A phenylalanine on one of the target's strands sits at the center of this site, where several binder side chains meet around its ring. The target is a DUF2716 domain-containing protein from Actinomycetes, and the binder is a nanobody with three binding loops, CDR1 to CDR3. All structures and binding effects here are computed, and only experiments could confirm them.

Target sequence: MTWSPDEVEPPIRVEDVSSAGWIEENVGGFDSGVHALLPAGFEAYVRLLHPSEPSDGRFERWAEVAQRSGRTLHPLARFEDVAGPGDEPPWQGSLPAPVLAALCPVLAAETGTPRQCLFGLWEGWGWSDAGGPMVQLSGRAYTLYEGPIEAALATGDRSAGVFFPQSPNLWWPRDRAWCVATDVDLDSTYIGGSARLAERLAGEPDIEVVPVALNDRLG

Starting nanobody: EVQLVESGGRLVRTGGSLRLSCAASGFTNDNYIIGWFRQAPGKEREVVAAINLRNRFRWHADSVKGRFTISRDNAKNTVYLQMNSLKPEDTAVYYCAAKDLGPYTDDEYTYWGQGTQVTVSS

Backbone model:
Amino acid sequence: MTWSPDEVEPPIRVEDVSSAGWIEENVGGFDSGVHALLPAGFEAYVRLLHPSEPSDGRFERWAEVAQRSGRTLHPLARFEDVAGPGDEPPWQGSLPAPVLAALCPVLAAETGTPRQCLFGLWEGWGWSDAGGPMVQLSGRAYTLYEGPIEAALATGDRSAGVFFPQSPNLWWPRDRAWCVATDVDLDSTYIGGSARLAERLAGEPDIEVVPVALNDRLG
Amino acid sequence: EVQLVESGGRLVRTGGSLRLSCAASGFTNDNYIIGWFRQAPGKEREVVAAINLRNRFRWHADSVKGRFTISRDNAKNTVYLQMNSLKPEDTAVYYCAAKDLGPYTDDEYTYWGQGTQVTVSS
Repeated sequence: MTWSPDEVEPPIRVEDVSSAGWIEENVGGFDSGVHALLPAGFEAYVRLLHPSEPSDGRFERWAEVAQRSGRTLHPLARFEDVAGPGDEPPWQGSLPAPVLAALCPVLAAETGTPRQCLFGLWEGWGWSDAGGPMVQLSGRAYTLYEGPIEAALATGDRSAGVFFPQSPNLWWPRDRAWCVATDVDLDSTYIGGSARLAERLAGEPDIEVVPVALNDRLG
Repeated sequence: EVQLVESGGRLVRTGGSLRLSCAASGFTNDNYIIGWFRQAPGKEREVVAAINLRNRFRWHADSVKGRFTISRDNAKNTVYLQMNSLKPEDTAVYYCAAKDLGPYTDDEYTYWGQGTQVTVSS
């Protein structure tokens, strides 16, 4: 199944950023590991590993890379700990579309408000509107948008008739059932939510997650 | 200052292959999109492939999908366009261009190379 970004509407800019207060007030400082990205209070936290992207466009799990190189994948591994010669680094700061498309249905099933999600996009993206109020987290500023969960597939730059996707850096549903964070400098996405959400993510063949604690270092 | 220099354009036969190179310098970070554009005589310039240097997303126009592949040399600031199964309608001057994705920048490709001629003969 292939998603087309022309078939999904982008989320709509939100000027009232007070809906992000629960995150702004409840994350730790820049040196607090996973807690720098996600608020405390969830039952479970997982690290979603961005897949390796070989030049042929086929994404590979870190487990496959580790097996090929004869190395062990542990929850705090960096890609260099599992990679061998010729392995390509994962996407940084963004989930590739196939992973995002697999993630959205799982996340939607774990909230009562899947049509009312908030999306934070880093101000450093030149295509995002940097004017007006912003969410401030751990030294970064984010423009806030609102839409249904599938709008996450339509965030990105549109220029010269080309869509350049960029998955949301921070997103959560209105009922705050989970929170997803992809820092612009990381090759992993961190998710806080229920134990059931963590279990479902671990069972998805197109998603690779490992459990983490809130105070674990970011990888 | 960002500078782009194309190379590799030449005459090839229909069905042939060619690789274009875009040597890029002056980048202070990876927050750029690099695009390959082409302009045939009497036609408007069009983008044929692009790569986001930071998140690694790659895009190809429908007219070249499956035949052209954009790539980046991880060790050097060089972006390539591998062109296979070339057709006469691919004849054009090919340009490498960069769009700065940083804050407070225009939404335009601001940096352009001088172009390299590709000619595909019957």

Numbering runs sequentially along each chain and follows no antibody scheme. Each variant is made from, and compared with, the template, meaning the best design so far.

## Ile33Thr

The binder's Ile33, in CDR1, rests against that central ring, target Phe164. Substituting threonine is predicted to impair binding severely, and the variant cannot be placed reliably on the target. Threonine keeps isoleucine's branching but is shorter and more polar, so it probably covers the ring less well.

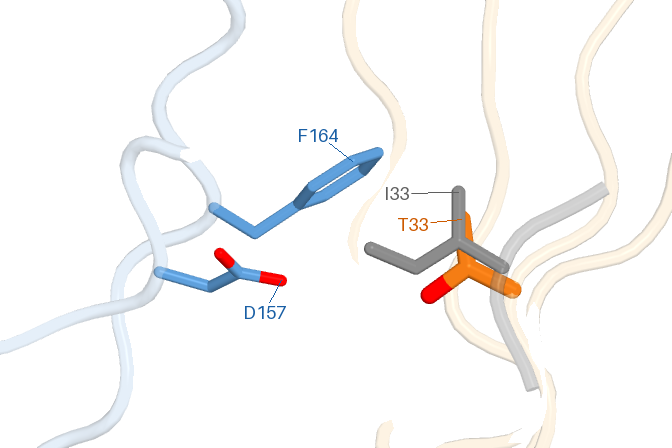
Ile33Thr beside target Asp157 and Phe164, with the old side chain gray, the new one orange and target residues blue. Throughout, dashed lines are the polar contacts of just the one model drawn; the description keeps to bonds found in a majority of the models.

## Phe57Ile and Tyr104Lys

Phe57 in CDR2 lies against target Trp91, Phe164 and Pro165, while Tyr104 in CDR3 has no consistent partner. The predicted effect of the pair is negative, and the binding geometry becomes uncertain. Isoleucine may fit among three rings less well than a flat aromatic does, though the lysine could also contribute.

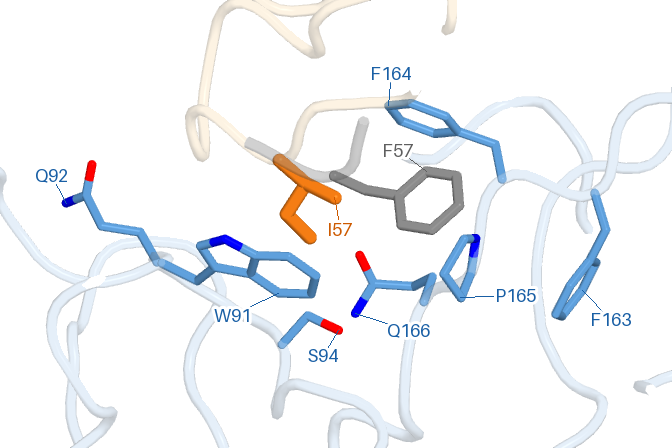
Phe57Ile among target residues including Trp91, Phe164 and Pro165.

## Asn55Glu and Tyr109Val

Asn55 in CDR2 touches target Ser94 and hydrogen-bonds to the backbone of Pro165; Tyr109 in CDR3 grazes target Ser159 and Phe164. Together the substitutions are predicted to impair binding greatly. No dependable complex emerges. A longer, charged side chain may fit poorly at position 55, but its cost cannot be separated from that of losing the tyrosine.

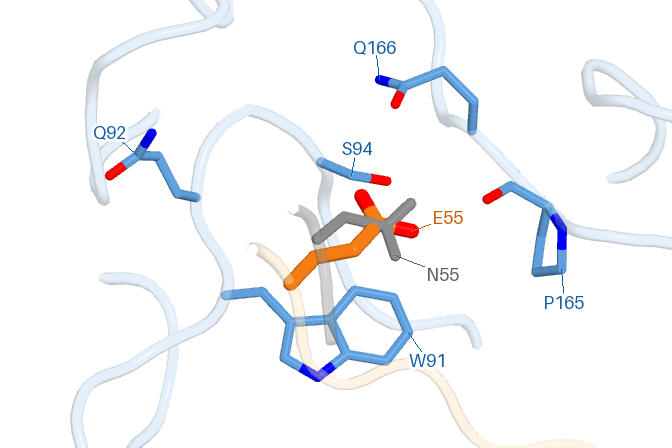
Asn55Glu, laid onto the template's pose, near target Trp91, Ser94 and Pro165.

## Tyr104Arg

Here arginine replaces the binder's Tyr104, which makes no lasting contact with the target. The predicted effect is positive, and this variant becomes the template. Arg104 only brushes target Gly126, but an unfavorable approach between binder Asp107 and target Asp157 disappears. Relief of that repulsion may explain more than the new contact does.

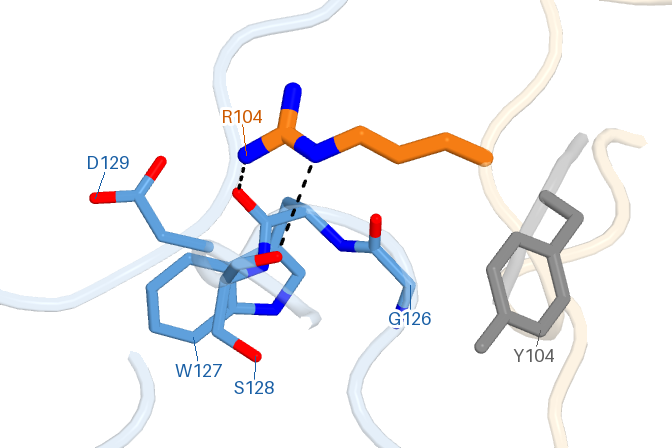
Tyr104Arg beside target Gly126 to Asp129, with the old binder laid onto the new pose.

## Asn55Gly

Glycine removes the binder side chain that meets target Ser94 and the Pro165 backbone. The predicted effect is strongly negative, with no trustworthy placement of the nanobody. Lost packing and a more flexible CDR2 are both plausible causes.

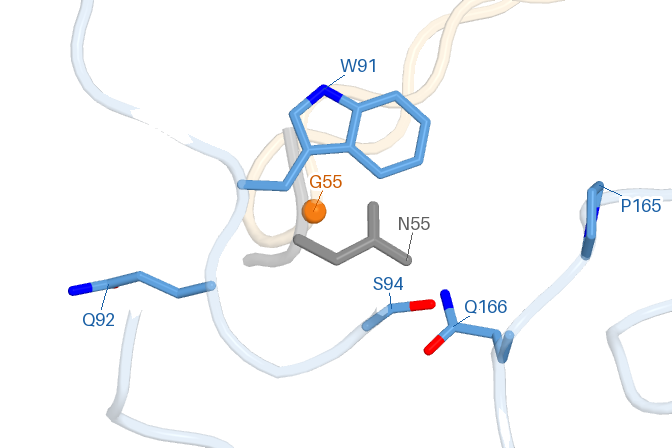
Asn55Gly near target Ser94, Pro165 and Gln166.

## Arg58Glu

Arg58 in CDR2 hydrogen-bonds to the backbone of target Glu53 and Pro54. Reversing its charge is predicted to impair binding sharply, and leaves the complex poorly defined. A glutamate side chain cannot donate hydrogen bonds to backbone carbonyls, and it would probably repel target Glu53.

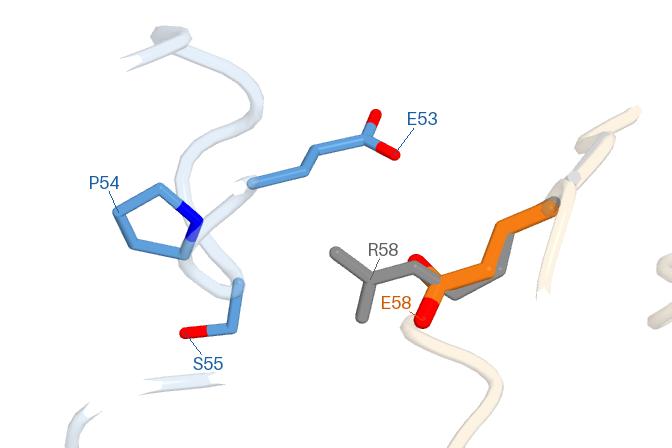
Arg58Glu, laid onto the template's pose, beside target Glu53, Pro54 and Ser55.

## Arg54Phe

The binder's Arg54, in CDR2, leans on target Trp125 and forms a salt bridge with Asp185. Phenylalanine in its place is predicted to improve binding, and joins Arg104 in the template. The ring settles against target Val184, while binder Arg56 gains a hydrogen bond to the backbone of target Pro90. Salt bridges must repay the cost of stripping water from both charges, so a nonpolar contact may be the better bargain here.

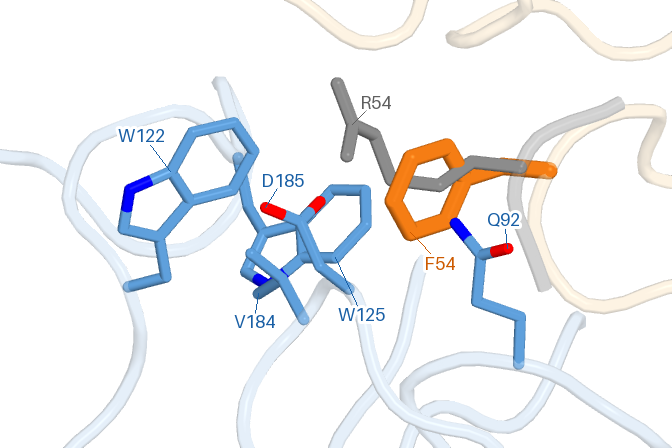
Arg54Phe among target residues including Trp125, Val184 and Asp185.

## Arg56Ile and Arg104Asn

Arg56 in CDR2 lies along target Pro89 and Trp91 and bonds to the Pro90 backbone, whereas Arg104 in CDR3 just reaches target Gly126. Replacing both has a large negative predicted effect. The variant has no reliable binding orientation. Shorter side chains and the loss of two positive charges against an acidic target could both matter, and neither substitution can be singled out.

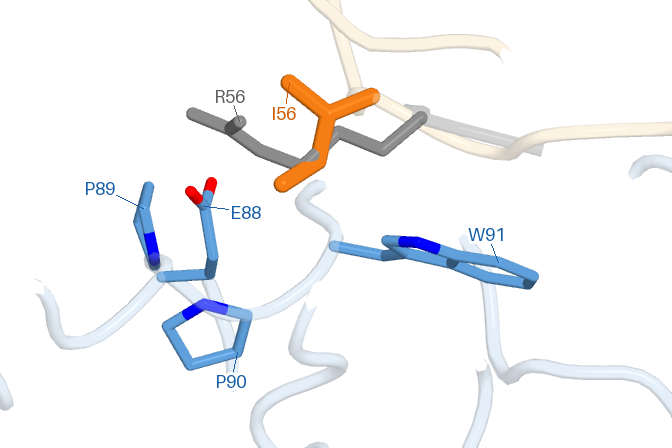
Arg56Ile beside target Glu88, Pro89, Pro90 and Trp91.

## Phe57Met and Glu108Tyr

Binder Phe57 sits among target Trp91, Phe164 and Pro165; Glu108 in CDR3 contacts target Ser159 and hydrogen-bonds to the Ala160 backbone. This pair is predicted to impair binding substantially.

Met57 keeps the same partners and adds target Ser94, while Tyr108 only skims Ser159. Binder Val47 and Asn52 pick up target Val162 and Phe164, respectively, but binder Asn55 trades target Trp91, Ser94 and Pro165 for Gln92. The lost ring, the lost Ala160 bond or the CDR2 rearrangement may outweigh the added contacts.

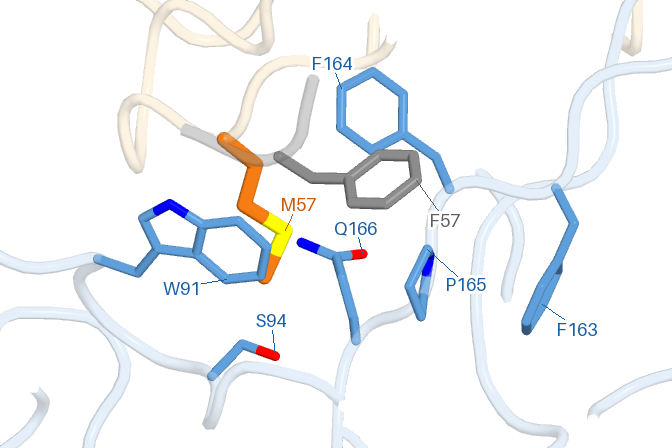
Phe57Met among target residues including Trp91, Ser94, Phe164 and Pro165.

## Leu101Lys and Gly102Ser

In CDR3, Leu101 makes a backbone-to-backbone hydrogen bond with target Gly126 and rests on Asp157; binder Gly102 lightly contacts target Gly124 and Gly126. The predicted effect is markedly negative.

Lys101 makes only glancing contacts, with no salt bridge to Asp157, and Ser102 grazes Gly126. The backbone bond is gone, as are the bonds from binder Asn55 to target Gln166 and binder Arg56 to target Pro90. Either substitution may disturb the loop shape that aligns the two backbones.

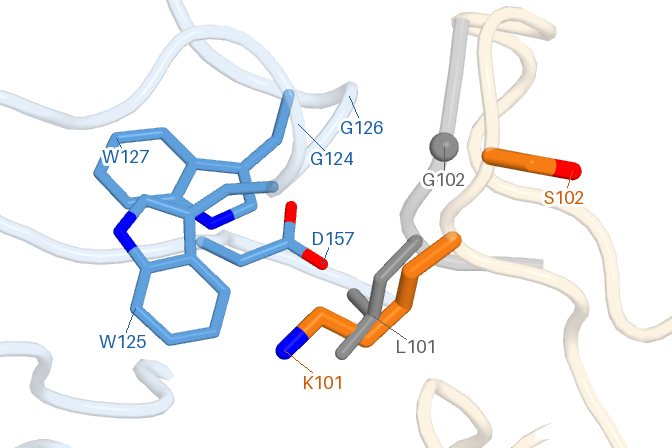
Leu101Lys and Gly102Ser beside target Gly124 to Trp127 and Asp157.

## Arg58Ile

In the current template, binder Arg58 lies against target Glu53, forms a salt bridge with it and bonds to the Pro54 backbone. Isoleucine is predicted to impair binding severely, and no clear docking arrangement remains. Since a neutral residue fares badly as well as an acidic one, arginine's own interactions probably matter, beyond simply avoiding repulsion.

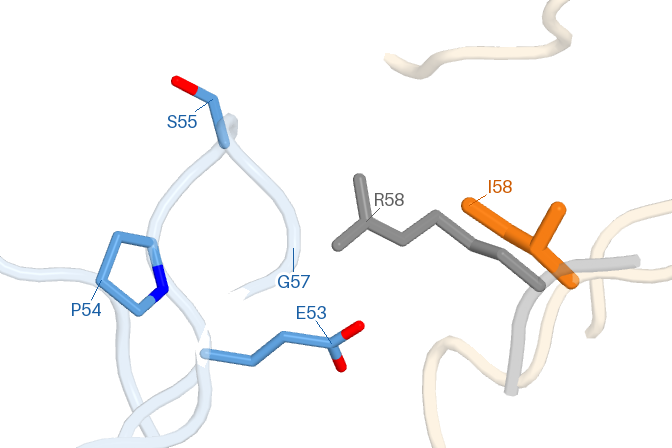
Arg58Ile near target Glu53, Pro54, Ser55 and Gly57.

## Asn55Phe

Binder Asn55 now nestles against target Trp91 and Ser94, hydrogen-bonding to Gln166 and the Pro165 backbone. With phenylalanine, the predicted effect is strongly negative and the nanobody's position is unresolved. The ring is probably too bulky for this partly polar niche.

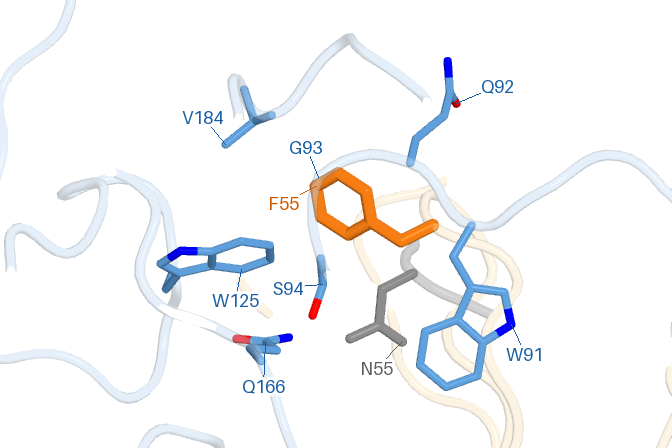
Asn55Phe among target residues including Trp91, Ser94, Trp125 and Gln166.

## Asn55Thr and Pro103Asn

Threonine replaces the same binder asparagine, with its bonds to target Pro165 and Gln166, and asparagine replaces Pro103 in CDR3, which scarcely reaches target Gly126. The combination is predicted to improve binding, and both substitutions enter the template.

Thr55 retains only the Ser94 contact, and Asn103 has no regular partner. Elsewhere, the binder's framework His60 gains packing and a hydrogen bond with target Asp56, and binder Arg104 bonds to the backbone of target Glu123, although binder Arg58 loses its bond to target Pro54. The benefit may come from this resettling of the interface; neither substitution can take sole credit.

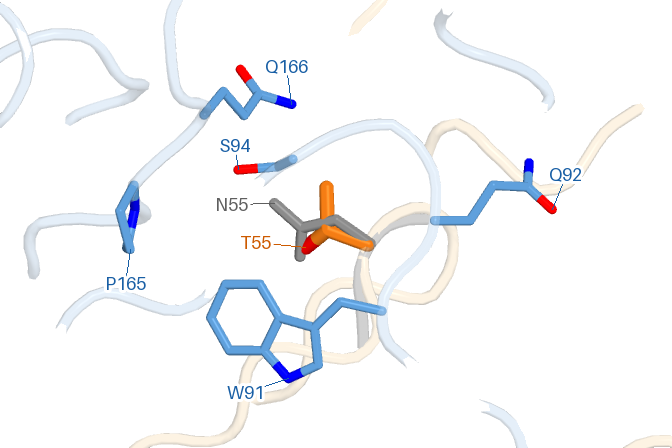
Asn55Thr near target Trp91, Ser94, Pro165 and Gln166.

## Glu108Leu

In this template, Glu108 in CDR3 makes only faint contact with target Ser159 and Ala160. The predicted effect of leucine is negative, so the glutamate stays. Leu108 finds no stable partner, and such a small change in contacts does not readily explain the result.

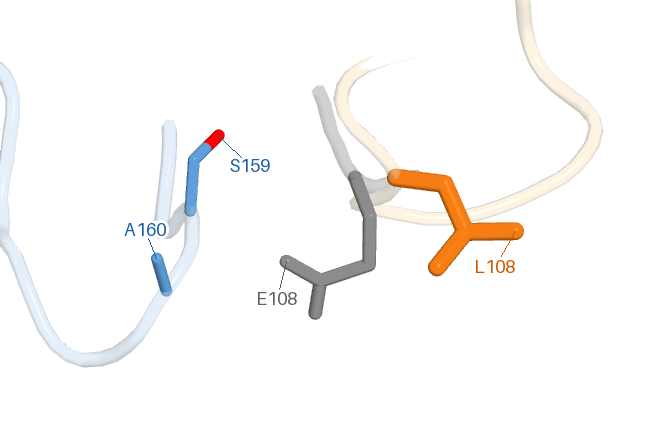
Glu108Leu beside target Ser159 and Ala160.

## What the target favors

The best design carries Arg54Phe, Asn55Thr, Pro103Asn and Tyr104Arg. Together they are predicted to improve binding greatly over the start, and the interface is modelled with confidence.

Final nanobody: EVQLVESGGRLVRTGGSLRLSCAASGFTNDNYIIGWFRQAPGKEREVVAAINLFTRFRWHADSVKGRFTISRDNAKNTVYLQMNSLKPEDTAVYYCAAKDLGNRTDDEYTYWGQGTQVTVSS

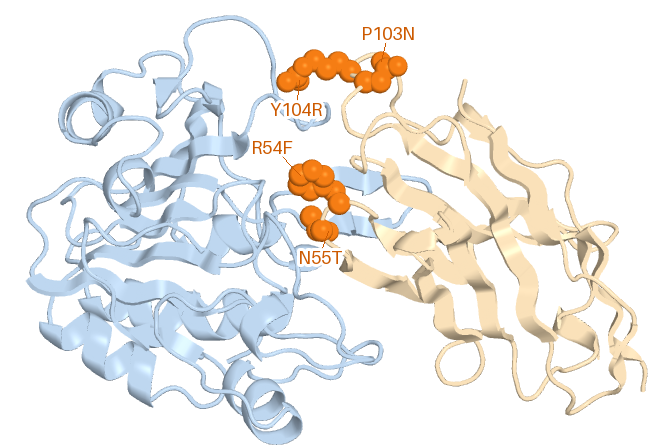
The final complex, with the target pale blue, the binder pale orange and side chains that differ from the start as orange spheres.

The predictions favor a nonpolar core, with binder Ile33, Ala50 and Phe57 around target Phe164, and the Phe57 ring also reaching target Trp91 and Pro165. Binder Phe37, Phe54 and Trp59 extend the packing to target Ala160, Val184 and Val162, respectively. At binder position 55, beside target Ser94, they favor a compact, neutral polar residue such as threonine or asparagine.

Around that core, they favor long basic side chains. Binder Arg58 pairs with target Glu53, binder Lys99 (never varied here) with target Asp157, and binder Arg104 with the backbone of target Glu123, Gly126 and Ser128. They also support keeping binder Arg56 against target Pro89 and the backbone bond from binder Leu101 to target Gly126, though that evidence comes from paired substitutions.

On the binder, the predictions argue against a small polar residue at 33; glycine, a bulky ring or possibly an acid at 55; an acidic or aliphatic replacement at 58; and leucine in place of Glu108.